Nanobody variants against a Flavobacterium ribosomal subunit interface protein

An arginine on a helix of this Flavobacterium ribosomal subunit interface protein marked the binding site, where the starting nanobody surrounded it with polar side chains. All structures and outcomes below were computed, and none was tested experimentally.

Target sequence: MQVTIHTDNHIENSDRRETYFNEVINQKLKRFDDFITALEVHVTDENSKDRTGNADIRCQIEARINGKSPLSATCHADTVEKAIGGCIEKIKHALEHTYDKMRSH

Starting nanobody: QVQLVESGGGLVQAGGSLRLSCAASGFTSSIIVMYWYRQAPGKEREWVAAISIGTGYTRYADSVKGRFTISRDNAKNTVYLQMNSLKPEDTAVYYCNVDLLDEDDNKKNYWGQGTQVTVSA

Folding the sequences together gives this model.
Amino acid sequence: MQVTIHTDNHIENSDRRETYFNEVINQKLKRFDDFITALEVHVTDENSKDRTGNADIRCQIEARINGKSPLSATCHADTVEKAIGGCIEKIKHALEHTYDKMRSH
Amino acid sequence: QVQLVESGGGLVQAGGSLRLSCAASGFTSSIIVMYWYRQAPGKEREWVAAISIGTGYTRYADSVKGRFTISRDNAKNTVYLQMNSLKPEDTAVYYCNVDLLDEDDNKKNYWGQGTQVTVSA
């Protein structure tokens, strides 16, 4: 599947982070390769909304499915890695539910 | 305990070749990406190459493209760095590094001890 990771201007670009999470996604979602056409990851730093210094990173993942409405998941965490990791688990759960429902009629 | 063991370093003349190995053992988790780094005397450690273990996708630093090749043997949990057309500026300690995902889905990172590569003029 094609995986794209977008970060906002407030998050340091990290080729190593993108490489790691691309591989994690491909390993964890491998069974859905024929089901998903694209997976889009959006990461935003919400710190400008919390001036008192609490880290708040938001991750949203959209999975595009052949001939169907996309599935989406959102996760918040205090680090980029935790936000992406949690969002991967949420989208995996949503995909499992939709995929299994389609196969069982 | 995860262990990374590098081997294959040594002394070689400019224009020569070496093949480095990094064998990973003691893990109960998924290896995600394996890397080669190097550190020359008086310089910062720098990235050299990476391989994504599942997909096999490879990446290289510009300074080594076309001369170095990273490859894997997943059955042995080993990665290799084939270094051709070696130059004196390739002289460094070469380190293996791994990103893995443990049983609790936490990212973990480990370094090897390093192997010395010396390229003489």
């Amino acid at each position: 599947m094609q995986v794209t990771i977008h970060t906002d201007n407030h998050i340091e670009n990290s080729d190593r982070r993108e490489t790691y999470f691309n591989e994690v996604i491909n390993q964890k979602l491998k069974r859905f390769d024929d089901f998903i056409t694209a997976l889009e990851v959006h990461v935003t730093d919400e710190n400008s909304k919390d001036r008192t210094g609490n880290a708040d990173i938001r991750c949203q993942i959209e999975a595009r499915i052949n001939g169907k409405s996309p599935l989406s998941a959102t996760c918040h965490a205090d680090t980029v890695e935790k936000a992406i990791g949690g969002c991967i688990e949420k989208i995996k759960h949503a995909l499992e539910h939709t995929y299994d429902k389609m196969r069982s009629h | 305990q995860v262990q990374l063991v590098e081997s294959g370093g040594g002394l070689v003349q400019a224009g020569g070749s070496l093949r480095l190995s990094c064998a990973a053992s003691g893990f109960t988790s998924s290896i995600i990406v394996m890397y080669w780094y190097r550190q020359a005397p008086g310089k910062e450690r720098e990235w050299v190459a990476a391989i994504s273990i599942g997909t096999g996708y490879t990446r290289y630093a510009d300074s080594v493209k076309g001369r170095f090749t990273i490859s894997r043997d997943n059955a042995k949990n080993t990665v290799y760095l084939q270094m051709n057309s070696l130059k004196p500026e390739d002289t460094a300690v070469y380190y293996c590094n791994v990103d893995l995902l443990d049983e609790d889905d936490n990212k973990k990172n480990y370094w090897g001890q390093g192997t010395q590569v010396t390229v003489s003029a």

Numbering is sequential along each chain, with no antibody scheme. The target's Arg16 formed a salt bridge with the nanobody's Asp99 and hydrogen bonds with its Tyr35, Tyr37 and Asn97. Further along the helix, target Tyr20 met CDR1 and CDR3, while target Glu23 accepted hydrogen bonds from CDR2. Each variant mutated the nanobody and was compared with the parent sequence, meaning the best design up to that point.

1. It seemed that leucine in place of Ser52, with glycine in place of Asp105, was very unfavorable to predicted binding. In the parent, Ser52 in CDR2 lay against target Glu23, and Asp105 in CDR3 paired with target Lys28. The variant could not be placed reliably, so crowding and a lost charge pair were only possible causes.

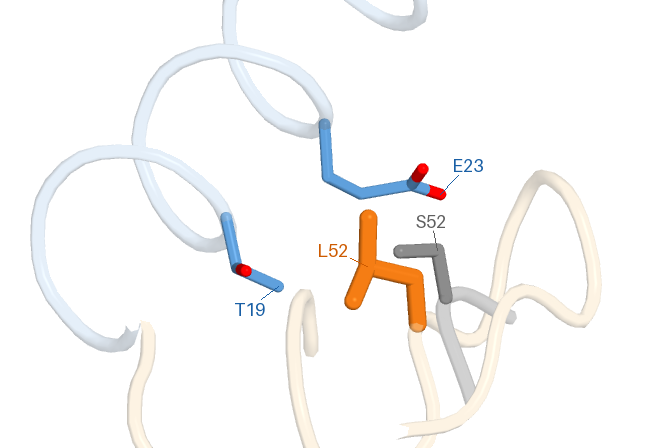
Leucine in place of Ser52 near target Thr19 and Glu23, with the old side chain gray, the new one orange and target residues blue. Each close-up shows one of several predicted models, with close polar atoms joined by dashes; a bond that most other predictions lack is treated as absent in the text.

2. Threonine in place of Val33, with leucine in place of Gly54, tended to worsen modelled binding. Thr33 in CDR1 still touched target Thr19. Leu54 kept the backbone hydrogen bond to target Glu23 and reached Asn26 and Gln27. The nanobody's Tyr35 lost its hydrogen bond to target Arg16, but the contacts offered no clear explanation.

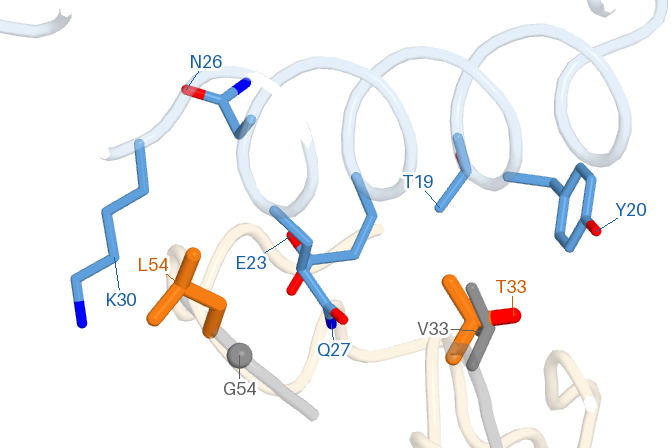
Leucine in place of Gly54 and threonine in place of Val33, with target Thr19, Tyr20, Glu23, Asn26, Gln27 and Lys30.

3. The model suggested that threonine in place of Ser52, with tyrosine in place of Gly54, enhanced recognition of the target. Thr52 stayed against target Glu23, while Tyr54 kept its backbone bond there and spread over Asn26, Gln27 and Lys30. The nanobody's Ile53 gained a backbone bond to Glu23, although its Ile31 lost one to Gln27. A snugger CDR2 may have helped, and both mutations entered the parent sequence.

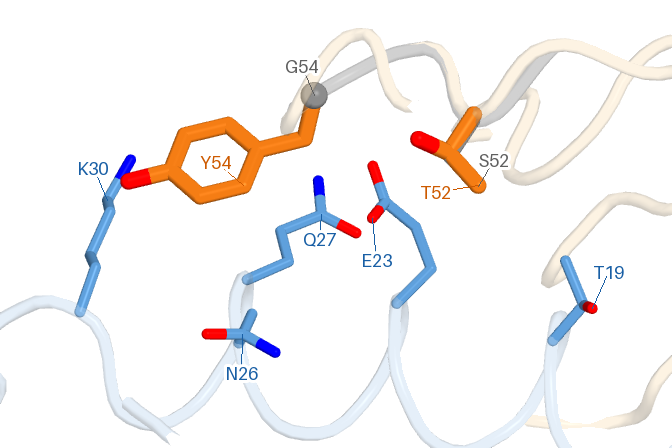
Tyrosine in place of Gly54 and threonine in place of Ser52, with target Thr19, Glu23, Asn26, Gln27 and Lys30.

4. The predicted outcome of asparagine in place of Ser30, with aspartate in place of Tyr35, was no real change in binding. Position 30 only grazed target Gln27 either way. Tyr35 had rested against target Arg16, whereas the shorter Asp35 hardly reached it and formed no salt bridge. The ring appeared dispensable here, but the parent was kept.

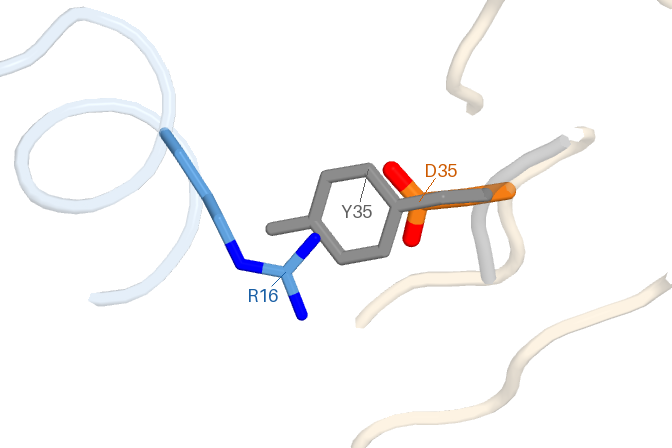
Aspartate in place of Tyr35 beside target Arg16.

5. Judged against the parent sequence, glutamine in place of Asp99, with tryptophan in place of Leu101, conferred greatly diminished predicted binding. Neutral Gln99 offered target Arg16 a hydrogen bond instead of a salt bridge. Trp101 met target Tyr20 and Glu81, going beyond the leucine's faint contacts, but the nanobody's Asn97 lost Arg16 and its Asp105 lost Lys28. CDR3 had apparently shifted at the expense of its charge pairs.

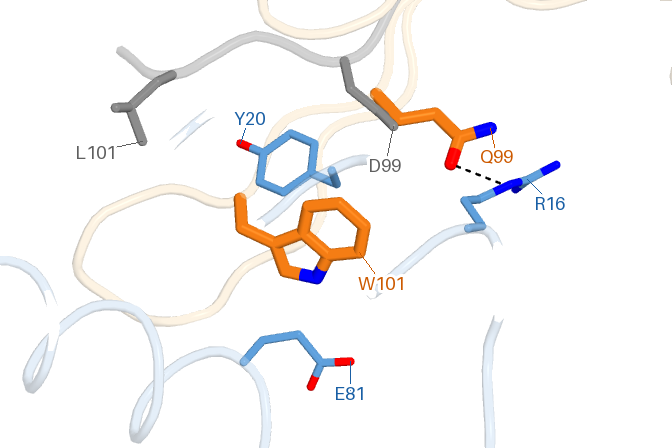
Tryptophan in place of Leu101 and glutamine in place of Asp99, with target Arg16, Tyr20 and Glu81 and the old binder laid onto the new pose.

6. Methionine in place of Val33, with tyrosine in place of Thr52, seemed highly unfavorable to modelled binding. The original residues sat against target Thr19 and Glu23, respectively. No dependable pose emerged, perhaps because the larger side chains lacked room against the helix.

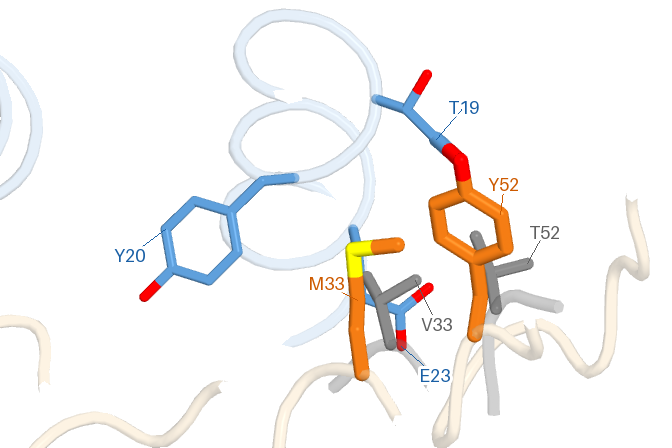
Tyrosine in place of Thr52 and methionine in place of Val33, with target Thr19, Tyr20 and Glu23.

7. Proline in place of Val33, with phenylalanine in place of Tyr35, tended to worsen predicted binding sharply. The parent's residues touched target Thr19 and Arg16, but the variant's position remained uncertain. Since position 35 had tolerated aspartate, the likelier culprit was proline, which removes a backbone hydrogen bond donor and can distort a strand.

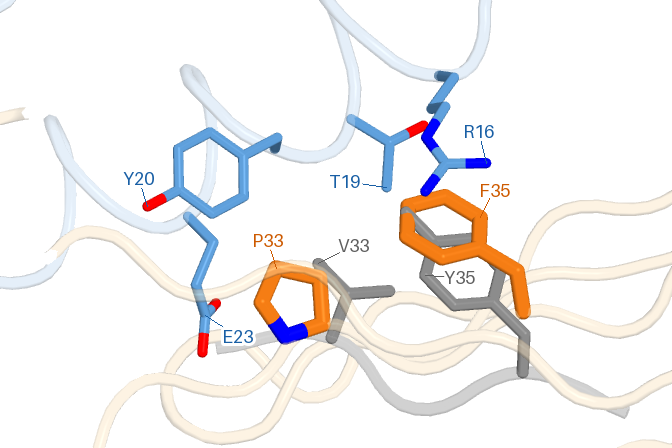
Proline in place of Val33 and phenylalanine in place of Tyr35, with target Arg16, Thr19, Tyr20 and Glu23.

8. The model suggested that leucine in place of Thr52, with isoleucine in place of Asp99, severely hindered recognition. Nonpolar side chains replaced polar ones that had faced the target's charged Glu23 and Arg16. As with the earlier large residues at position 52, no reliable complex was obtained, though either mutation could have been responsible.

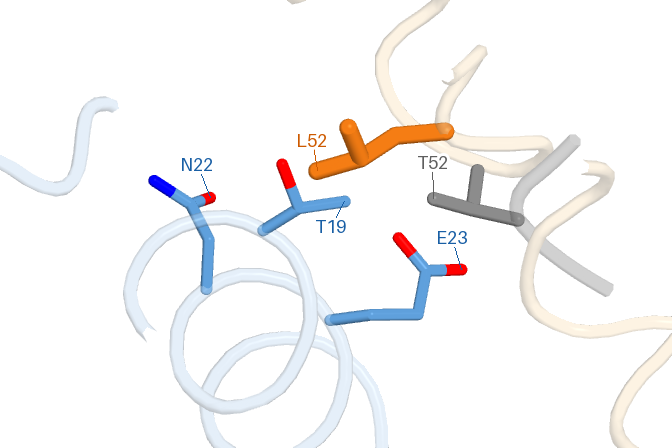
Leucine in place of Thr52 near target Thr19, Asn22 and Glu23.

9. The computed outcome of proline in place of Tyr35, with phenylalanine in place of Tyr54, was a large loss of binding. Phe54 reproduced the tyrosine's contacts with target Glu23, Asn26, Gln27 and Lys30, whereas Pro35 lost touch with Arg16. Asp35 had given up most of that contact harmlessly, so backbone strain from proline was the more plausible cause.

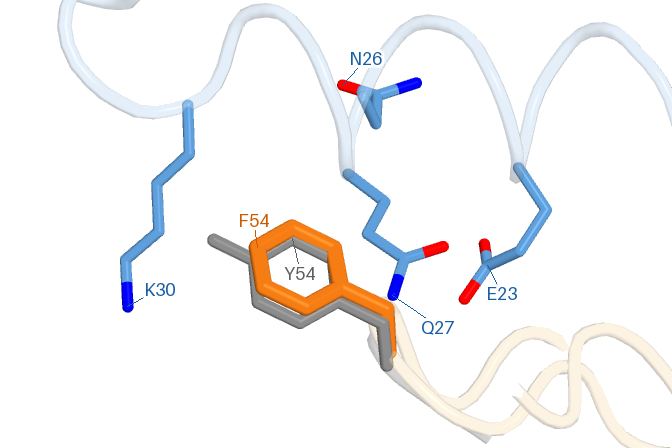
Phenylalanine in place of Tyr54, with target Glu23, Asn26, Gln27 and Lys30.

10. Against the parent sequence, methionine in place of Asp99, with tryptophan in place of Leu100, conferred diminished predicted binding. Met99 still lay against target Tyr20 but could not pair with Arg16, which also lost its bond from the nanobody's Asn97. Leu100 had brushed Tyr20, and Trp100 found no lasting contact to compensate.

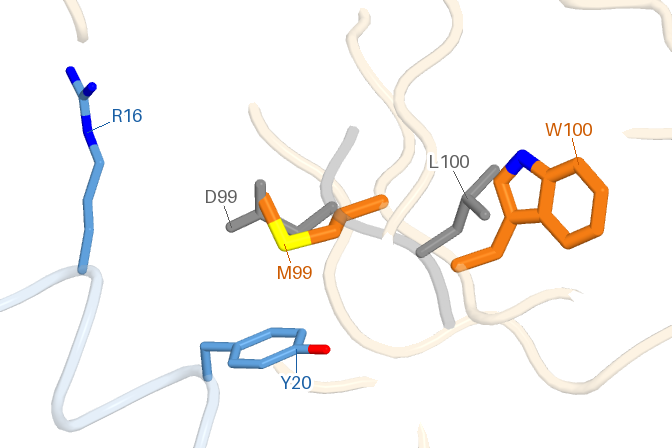
Methionine in place of Asp99 and tryptophan in place of Leu100, with target Arg16 and Tyr20.

11. It seemed that phenylalanine in place of Arg59, with glycine in place of Asp99, was very unfavorable to predicted binding. Phe59 in CDR2 rested on target Thr19 but gave up the arginine's salt bridge to Asp15. Gly99 abandoned target Arg16 and scarcely met Tyr20. Losing charge pairs with adjacent target residues probably explained the drop.

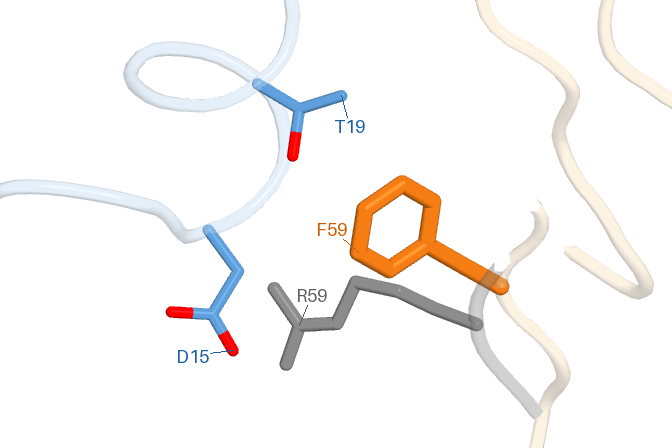
Phenylalanine in place of Arg59 near target Asp15 and Thr19.

12. Tyrosine in place of Ser30, with asparagine in place of Asp99, tended to worsen modelled binding. Tyr30 lost even the serine's faint contact with target Gln27. Asn99, similar to aspartate in shape but uncharged, only skimmed target Arg16 and Tyr20, which pointed to a need for the charge. The nanobody's Asn97 and Asp105 also lost their bonds to Arg16 and Lys28.

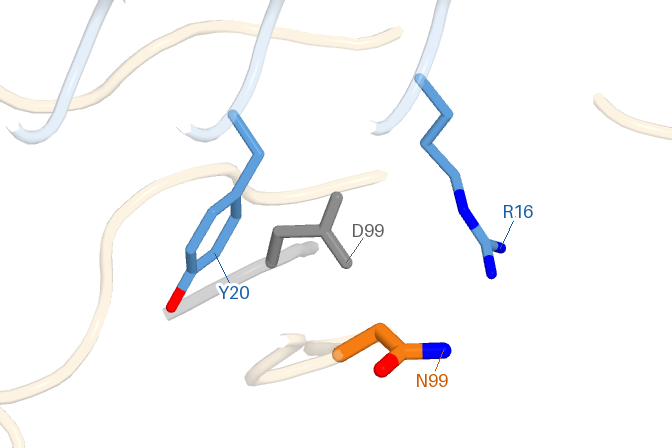
Asparagine in place of Asp99, with target Arg16 and Tyr20.

13. The model suggested that alanine in place of Ile32, with glycine in place of Tyr54, enhanced recognition. Ile32 in CDR1 had covered target Tyr20, Glu23 and Val24, while Ala32 merely brushed Glu23. Gly54 shed the ring's contacts but kept the backbone bond to Glu23. The nanobody's Ile31 now settled against target Val24 and Gln27, and its Val33 against Glu23, so less bulk may have let CDR1 sit closer. This variant became the parent sequence, retaining Thr52.

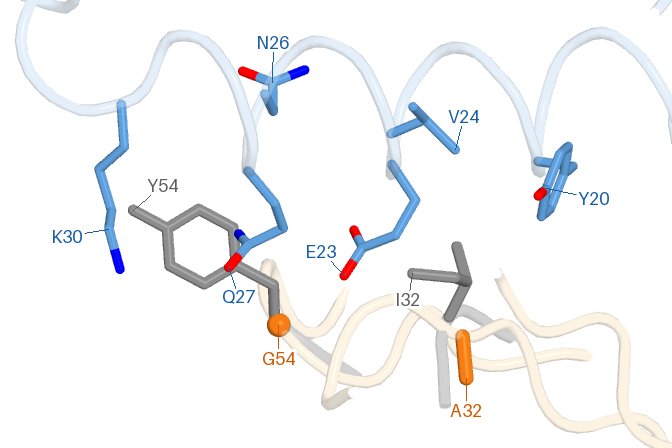
Glycine in place of Tyr54 and alanine in place of Ile32, with target Tyr20, Glu23, Val24, Asn26, Gln27 and Lys30.

14. The predicted outcome of aspartate in place of Leu100, with arginine in place of Lys107, was a large loss of binding. In the parent, Lys107 leaned on target Tyr20 and Leu100 grazed it. The variant yielded no trustworthy pose, leaving the cause unexplained.

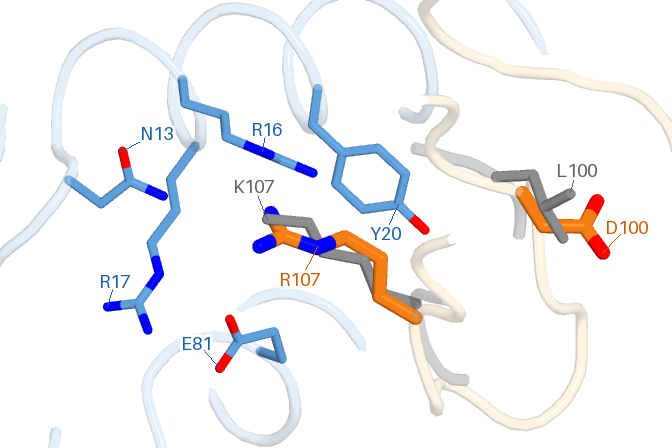
Arginine in place of Lys107 and aspartate in place of Leu100, with target Asn13, Arg16, Arg17, Tyr20 and Glu81.

15. Judged against the parent sequence, asparagine in place of Asp99, with glutamate in place of Asn109, conferred diminished computed binding. Asn99 kept contact with target Tyr20 and hydrogen bonded to Arg16. Position 109 in CDR3, previously marginal, took over the salt bridge to Arg16. The location of the acid therefore seemed to matter as well as its charge.

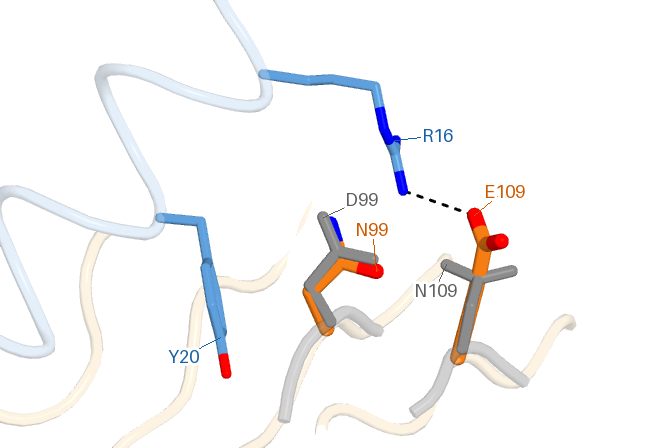
Asparagine in place of Asp99 and glutamate in place of Asn109, with target Arg16 and Tyr20.

16. Tryptophan in place of Asp99, with glutamate in place of Asn109, seemed highly unfavorable to predicted binding. Glu109 again paired with target Arg16, while Trp99 lay across Arg16, Arg17 and Tyr20, and the nanobody's Asp105 lost Lys28. With Glu109 common to both variants, tryptophan fared worse than asparagine, perhaps because its bulk displaced CDR3.

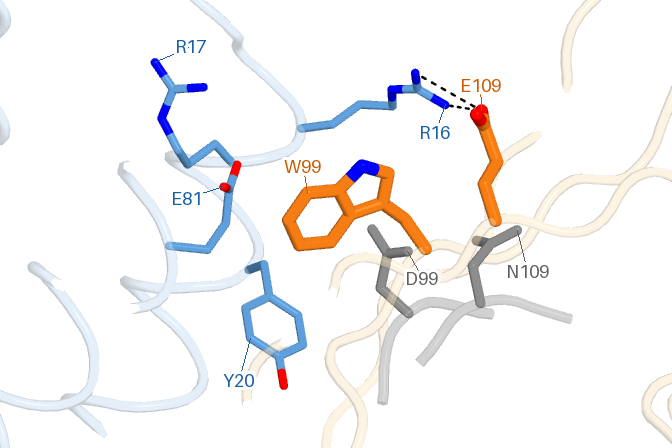
Tryptophan in place of Asp99 and glutamate in place of Asn109, with target Arg16, Arg17, Tyr20 and Glu81.

The best design was variant 13, which differed from the start by alanine in place of Ile32 and threonine in place of Ser52. Neither mutation was tested alone. Its predicted binding was far better than that of the start, with moderate confidence in the interface.

Final nanobody: QVQLVESGGGLVQAGGSLRLSCAASGFTSSIAVMYWYRQAPGKEREWVAAITIGTGYTRYADSVKGRFTISRDNAKNTVYLQMNSLKPEDTAVYYCNVDLLDEDDNKKNYWGQGTQVTVSA

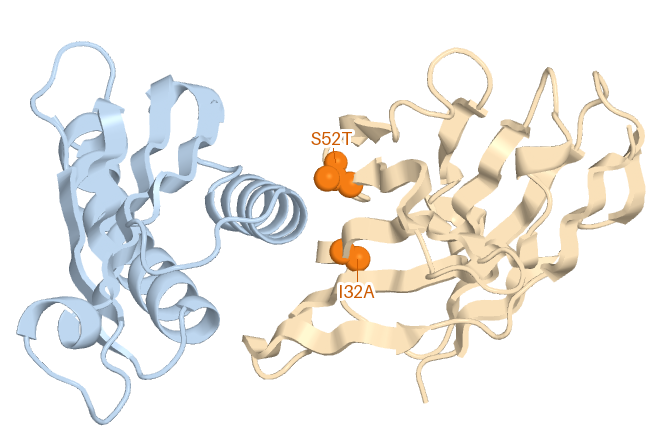
The final complex, with the target pale blue, the nanobody pale orange and the side chains that differ from the start as orange spheres.

The predictions favored a nanobody that matched the target's charges and fitted compactly against its helix. The clearest preference was for Asp99 opposite target Arg16, supported by hydrogen bonds from Tyr37 and Asn97. Every variant replacing that aspartate fared worse, although each carried a second mutation. The best design also paired Arg59 with target Asp15 and Asp105 with target Lys28, and rested Lys107 on target Tyr20.

Around target Glu23, the predictions favored a small hydroxyl side chain at position 52 and hydrogen bonds from Gly54 and Thr55. In CDR1 they favored a small residue at 32, flanked by hydrophobic Ile31 and Val33 against target Thr19, Glu23, Val24 and Gln27. They argued against bulk at 52, proline at 33 or 35, and trading salt bridges for more hydrophobic contact.